Designing a minibinder against a Verrucomicrobiota anti-sigma factor antagonist

Target sequence: MQITKSEQGSWVVLTLVGKLDNTGAAELEAALLPLLTGGSVVLDFTEIEYVASSGFRALMVGLKQQTANQGRFVLAAMSEPVRRFFDIAGLGRVFKIVNTVQSVVDGGV

Starting binder sequence: MIPYDLVLKVSKKNRAEAFTRIINTFADEEEDDVDKLVNKYAIRIREILEKDPDKVVTVYVGLDGGKPVIRIEQ

Modelled complex:
Amino acid sequence: MQITKSEQGSWVVLTLVGKLDNTGAAELEAALLPLLTGGSVVLDFTEIEYVASSGFRALMVGLKQQTANQGRFVLAAMSEPVRRFFDIAGLGRVFKIVNTVQSVVDGGV
Amino acid sequence: MIPYDLVLKVSKKNRAEAFTRIINTFADEEEDDVDKLVNKYAIRIREILEKDPDKVVTVYVGLDGGKPVIRIEQ
């Protein structure tokens, strides 16, 4: 999986390409670790094909840590199949899920 | 009799927490086996709770001969 870090306003944007499987989830956790400091983090799912159980675990770790630090943790731009499984699993209301990265930045960061 | 690592009372209120506990229980297991299993579980639980929104469903989670299993008791 490829991970690209950028900044838009006060948001750190992680752009994810590929699969959040065992390998991709480990890479995501490593990339997230220095960012889980109570700031604002958005993950761009535009190019995510699939989220495995390990991927869900990595995302839950990120959410838990940002919540503990009073930070923000947003998931953006999911494909319909990926979003549907979040909803089936009951996770659609646990995460803040938005249609675009731009929509979180528009709030005057 | 199969010993279970986790017994859950799953409802509409705790469905997300229950899913999270299940995937954490299987963190050391083969990902493909876990993914197939949890996908079937999530679909089935959603179906049950849509049909009967007030139901509390007993779910048994564990290993059978080292293989992940989930049993839904209706």
């Amino acid at each position: 999986m490829q991970i690209t870090k950028s900044e838009q306003g006060s948001w750190v944007v992680l752009t994810l390409v590929g699969k959040l499987d065992n390998t991709g989830a480990a890479e995501l956790e490593a990339a997230l670790l220095p960012l889980l400091t109570g700031g604002s983090v958005v993950l761009d799912f535009t190019e995510i094909e699939y989220v495995a159980s390990s991927g869900f675990r990595a995302l839950m770790v990120g959410l838990k840590q940002q919540t503990a630090n009073q930070g923000r943790f947003v998931l953006a731009a999911m494909s319909e199949p990926v979003r549907r499984f979040f909803d089936i699993a009951g996770l659609g209301r646990v995460f803040k899920i938005v249609n675009t990265v731009q929509s979180v930045v528009d709030g005057g960061v | 009799m199969i010993p279970y690592d986790l017994v859950l009372k799953v409802s509409k209120k705790n469905r997300a927490e229950a899913f999270t506990r299940i995937i954490n229980t299987f963190a050391d297991e083969e990902e493909d086996d876990v993914d197939k299993l949890v996908n079937k579980y999530a679909i089935r639980i959603r179906e049950i709770l849509e049909k009967d929104p007030d139901k509390v469903v007993t779910v048994y989670v564990g290993l059978d001969g080292g293989k992940p299993v989930i049993r839904i008791e209706q």

The site on the anti-sigma factor antagonist is largely helical. It has a hydrophobic surface that includes target F56, M60, F85, I88 and L91, and a polar patch around target N22, Y50, S53 and S54. The 74-residue binder meets it mainly with its first two helices. Residues below belong to the binder unless marked as the target's.

Each variant's structure and change in binding are computed predictions, not measurements.

1. Problem: What does R15F, in the first helix, do to the starting design? Solution: Predicted affinity decreases sharply. R15 hydrogen-bonds to the backbone of target I88, whereas phenylalanine rests against target A89 and G90. F19 also loses target F85, and E31 comes near the like charge of target D21. A new bond from R46 to the backbone of target D87 apparently cannot compensate.

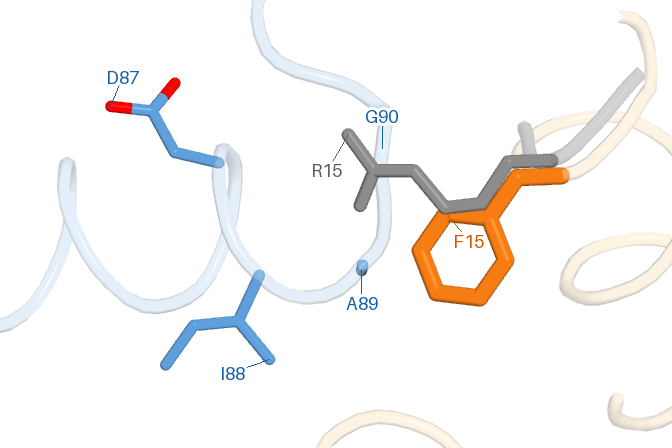
R15F beside target D87, I88, A89 and G90, with the old side chain gray, the new one orange and the target's residues blue. Here and below, any dashes link polar atoms that lie close in one sampled model; the text follows the consensus of the predictions, so the two can differ.

2. Problem: How does R15F/E17L compare with the starting design? Solution: It is a much poorer predicted binder. Position 17, also in the first helix, makes no lasting target contact with either side chain. F15 again trades the backbone hydrogen bond for packing, which probably explains most of the loss.

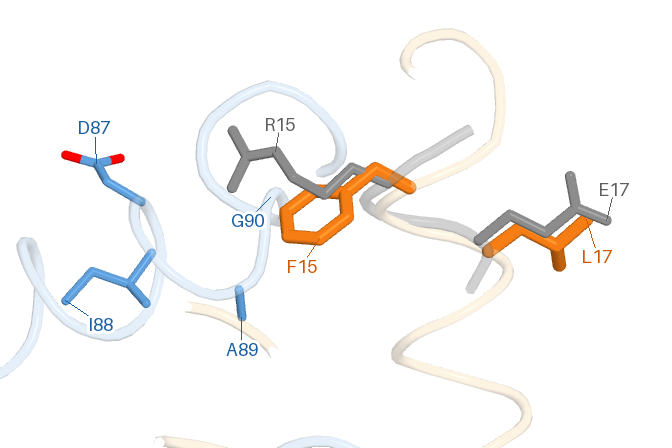
R15F/E17L with target D87, I88, A89 and G90.

3. Problem: What follows from I23L, in the first helix? Solution: Predicted affinity is about the same. Like isoleucine, leucine lies against target S53, F56 and R57, although the backbone hydrogen bond with target R57 disappears and F19 loses target F56. A similarly sized aliphatic group seems to serve as well. The starting design stays.

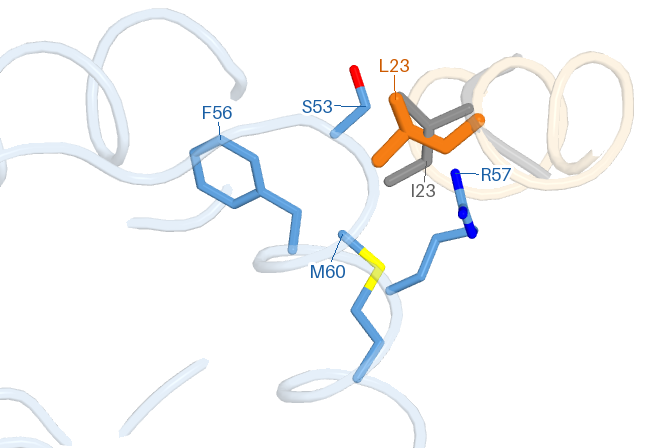
I23L among target S53, F56, R57 and M60.

4. Problem: How does K12E/T20L fare? Solution: Predicted affinity increases. In a loop, K12 has no stable partner, but E12 forms a salt bridge and a backbone hydrogen bond with target R93. In the first helix, T20 touches target M60, while L20 also reaches target L91, as A16 now does. Complementary charge and fuller hydrophobic packing could both help, and this variant cannot separate them. It becomes the best design so far.

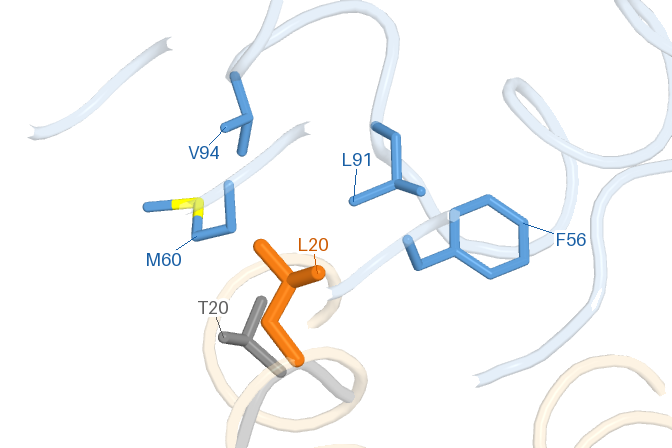
T20L with target F56, M60, L91 and V94.

5. Problem: What happens when A27K is added, in the loop after the first helix? Solution: Predicted affinity hardly moves. Both alanine and lysine lean on target R57, so the longer, positive side chain finds no new partner. The substitution is not kept.

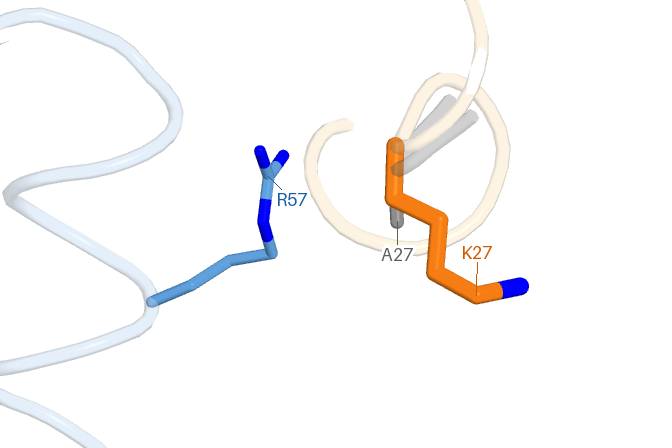
A27K next to target R57.

6. Problem: What is the effect of E12K/A42M? Solution: There is a large decrease in predicted affinity. Restoring lysine removes the salt bridge and hydrogen bond with target R93. In the second helix, M42 meets target A89 where alanine meets target F85. A16 and L20 lose target L91, and A27 loses target R57. Methionine's bulk may disturb the fit, but the charge reversal could also contribute.

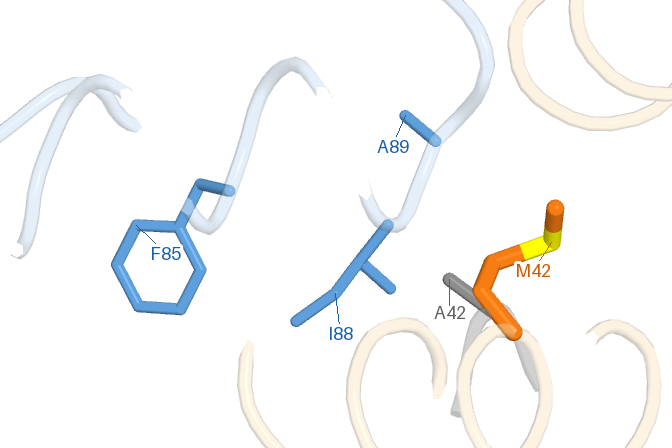
A42M near target F85, I88 and A89.

7. Problem: Where does E12K/I23L stand against the best design so far? Solution: It is a poorer predicted binder. K12 no longer engages target R93, and A16 loses target L91. L23 shifts its packing from target R57 to target F56 while retaining the backbone hydrogen bond. Since I23L alone is neutral in the starting design, the loss of E12 is the likelier cause.

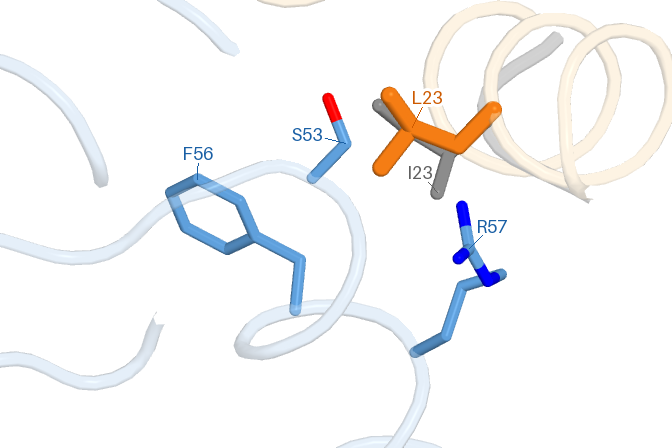
I23L beside target S53, F56 and R57.

8. Problem: What does R15F do with E12 and L20 in place? Solution: Predicted affinity decreases steeply. The ring contacts target I88, A89 and G90 but cannot donate arginine's hydrogen bond. R46 switches from packing against target I88 to bonding with its backbone, and A16 loses target L91. The bond from R46 appears to be no replacement for the one from R15.

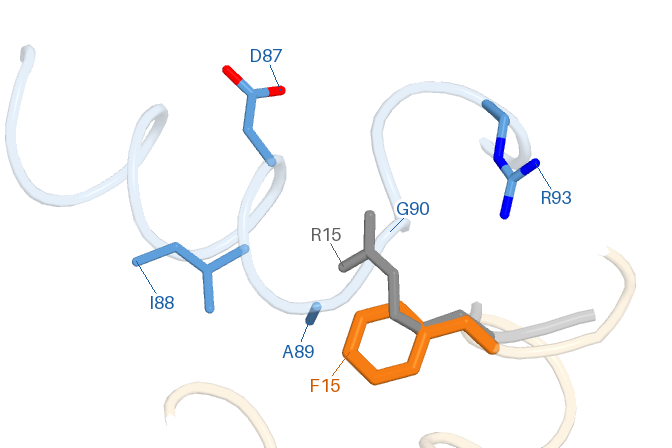
R15F with target D87, I88, A89, G90 and R93.

9. Problem: How does the design respond to I23F? Solution: The variant is a far poorer predicted binder. Phenylalanine touches target S53 and F56 but gives up isoleucine's packing and backbone hydrogen bond with target R57. A16, F19 and A27 part from target L91, F56 and R57, respectively, suggesting that the ring is too bulky for the helix to sit closely.

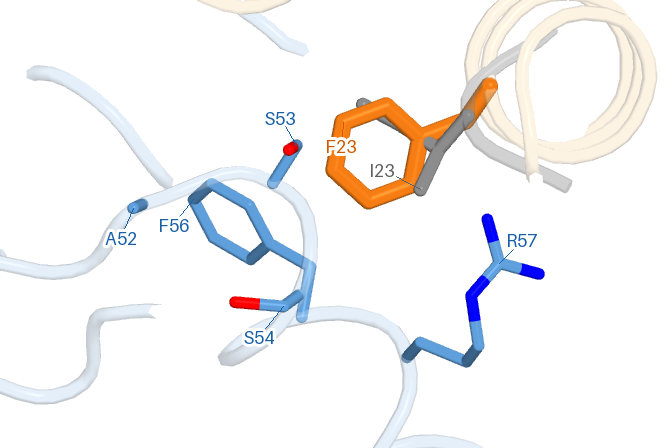
I23F among target A52, S53, S54, F56 and R57.

10. Problem: What comes of A16Q/D35F, which alters both interface helices? Solution: Predicted affinity decreases greatly. Beforehand, A16 fits against target G90 and L91, and D35 hydrogen-bonds to target Y50 and S53. The variant cannot be placed reliably on the target, so its contacts are unknown. Crowding at position 16 and lost polar bonds at position 35 are both plausible causes.

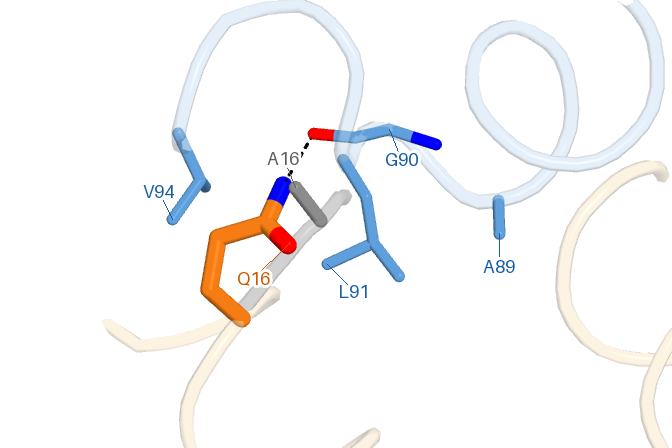
A16Q with target A89, G90, L91 and V94.

11. Problem: What does A16G do, in the first helix? Solution: It gives a better predicted binder. Glycine only grazes target A89, G90, L91 and V94, but other contacts appear along the helix: L20 with target F95, I23 with target F56, and N24 with target M60. Removing the methyl group may let the helix settle closer, outweighing glycine's usual cost to helix stability. The best design so far now carries K12E/A16G/T20L.

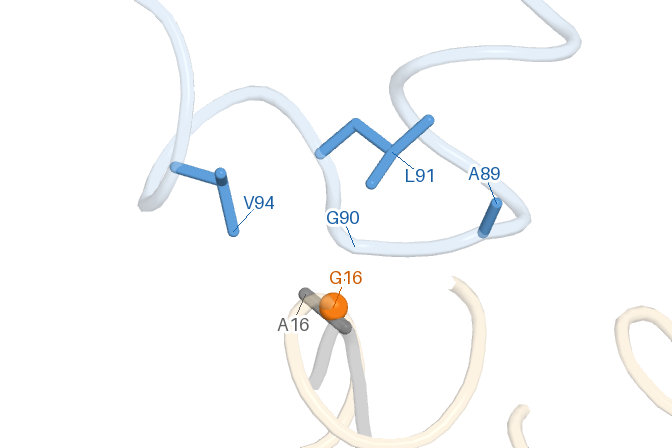
A16G with target A89, G90, L91 and V94.

12. Problem: How does R15F fare next to G16? Solution: Predicted affinity decreases. The hydrogen bond to the backbone of target I88 gives way to packing against target I88, A89 and G90. No other contacts change, which strengthens the inference that arginine's bond itself matters.

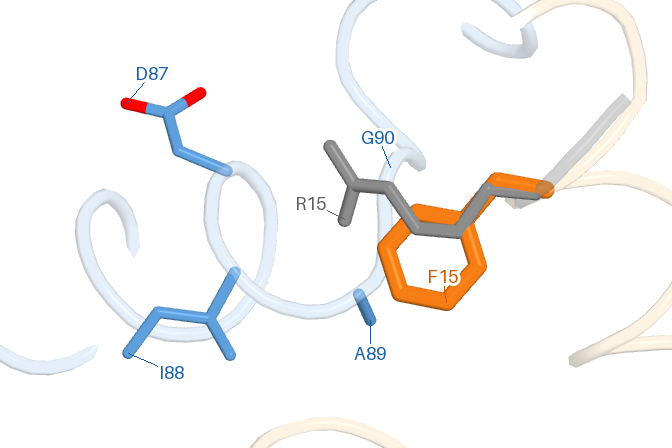
R15F near target D87, I88, A89 and G90.

13. Problem: What is the result of I23L/I43R? Solution: Predicted affinity is essentially unchanged. L23 retains the backbone hydrogen bond with target R57 but stops packing against that residue. In the second helix, R43 lies against target I88, which I43 only brushes, and R15 gains a bond to the backbone of target D87. These changes may be minor or may cancel, and neither substitution is kept.

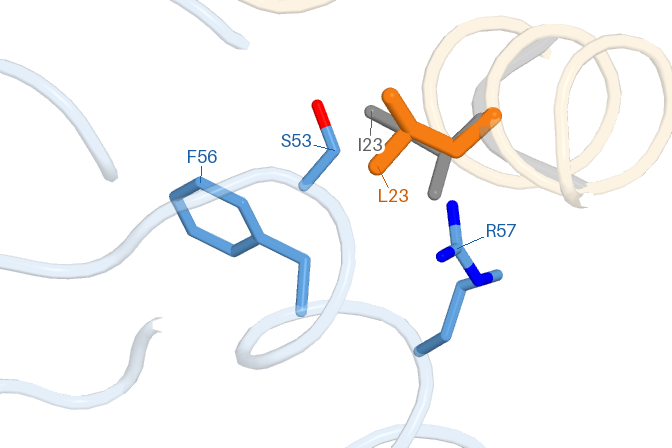
I23L with target S53, F56 and R57.

14. Problem: What happens with L20P? Solution: A large decrease in predicted affinity follows. Proline still touches target M60 and L91 but misses target F95, and N24 loses target M60. Proline is shorter than leucine and lacks a backbone amide hydrogen, so it probably both reduces packing and distorts the first helix.

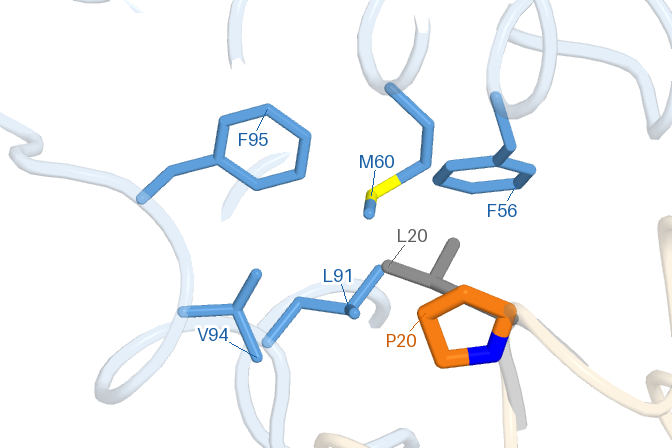
L20P among target F56, M60, L91, V94 and F95.

15. Problem: How does E12I/E31Y compare with the best design so far? Solution: This variant is a poorer predicted binder. E31, in the second helix, hydrogen-bonds to target N22, S53 and S54, whereas tyrosine holds no steady contact. Nor does I12, although E12 is only in faint contact with target R93 by this stage. I23 also loses target F56 and its bond with target R57. The missing E31 bonds seem the likelier cause, but neither substitution is tested alone.

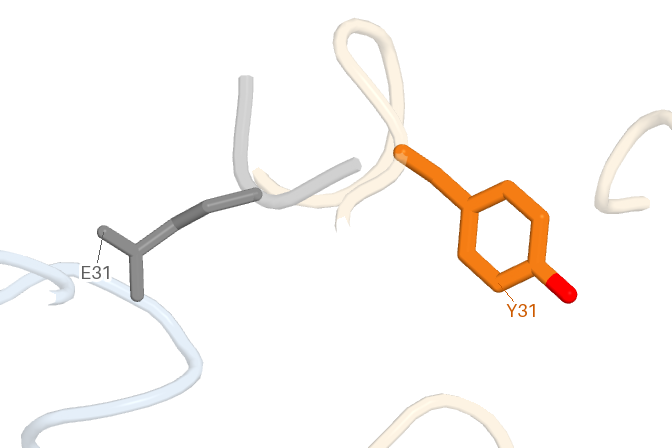
E31Y, with the previous binder overlaid on the new pose.

16. Problem: What does E17P/F26M do, with both substitutions in the first helix? Solution: Predicted affinity stays about level. P17 rests against target V94, which glutamate only skims, and position 26 remains in marginal contact with target R57. Proline may be tolerated here because it sits nearer the start of the helix than position 20 does. Neither substitution is carried forward.

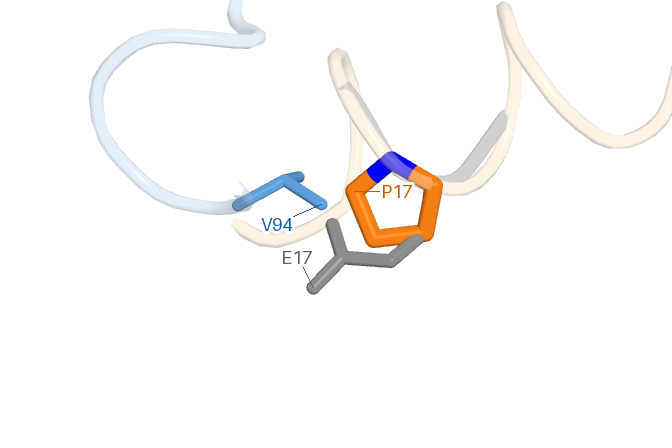
E17P beside target V94.

The best design overall is variant 11, carrying K12E/A16G/T20L. It is a far better predicted binder than the starting design, and its interface is modelled with confidence.

Final binder sequence: MIPYDLVLKVSEKNRGEAFLRIINTFADEEEDDVDKLVNKYAIRIREILEKDPDKVVTVYVGLDGGKPVIRIEQ

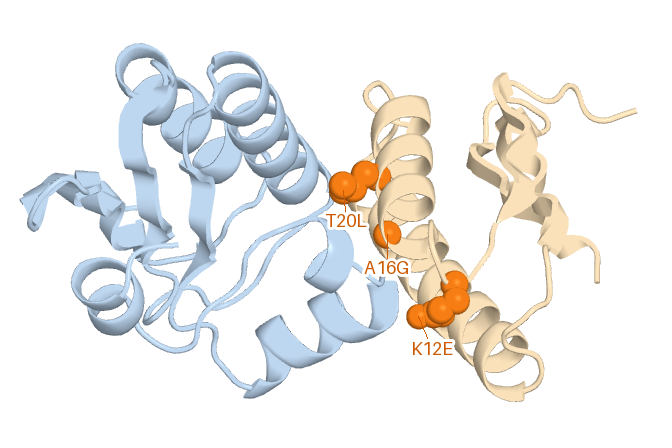
The whole final complex, with the target pale blue, the binder pale orange and the side chains that differ from the start as orange spheres.

Against this target, the predictions favor a first helix that lies close along the hydrophobic surface. F19 covers target F56, F85, A89 and L91, while leucine at position 20 reaches target M60, L91 and F95. Position 23 suits isoleucine or leucine, and position 16 does best with glycine. They also favor arginine at position 15, bonded to the backbone of target I88, and probably glutamate over lysine at position 12, near target R93, though that contact is faint in the final design.

In the second helix, the favored design keeps the carboxylates of E31 and D35 bonded to the polar patch, with N39, A42 and R46 covering target F85, I88 and A89. The predictions argue against phenylalanine at position 15 or 23 and proline at position 20. Glutamine at position 16, aromatic rings at 31 or 35 and methionine at 42 also look unfavorable, with less certainty because each appears only alongside another substitution.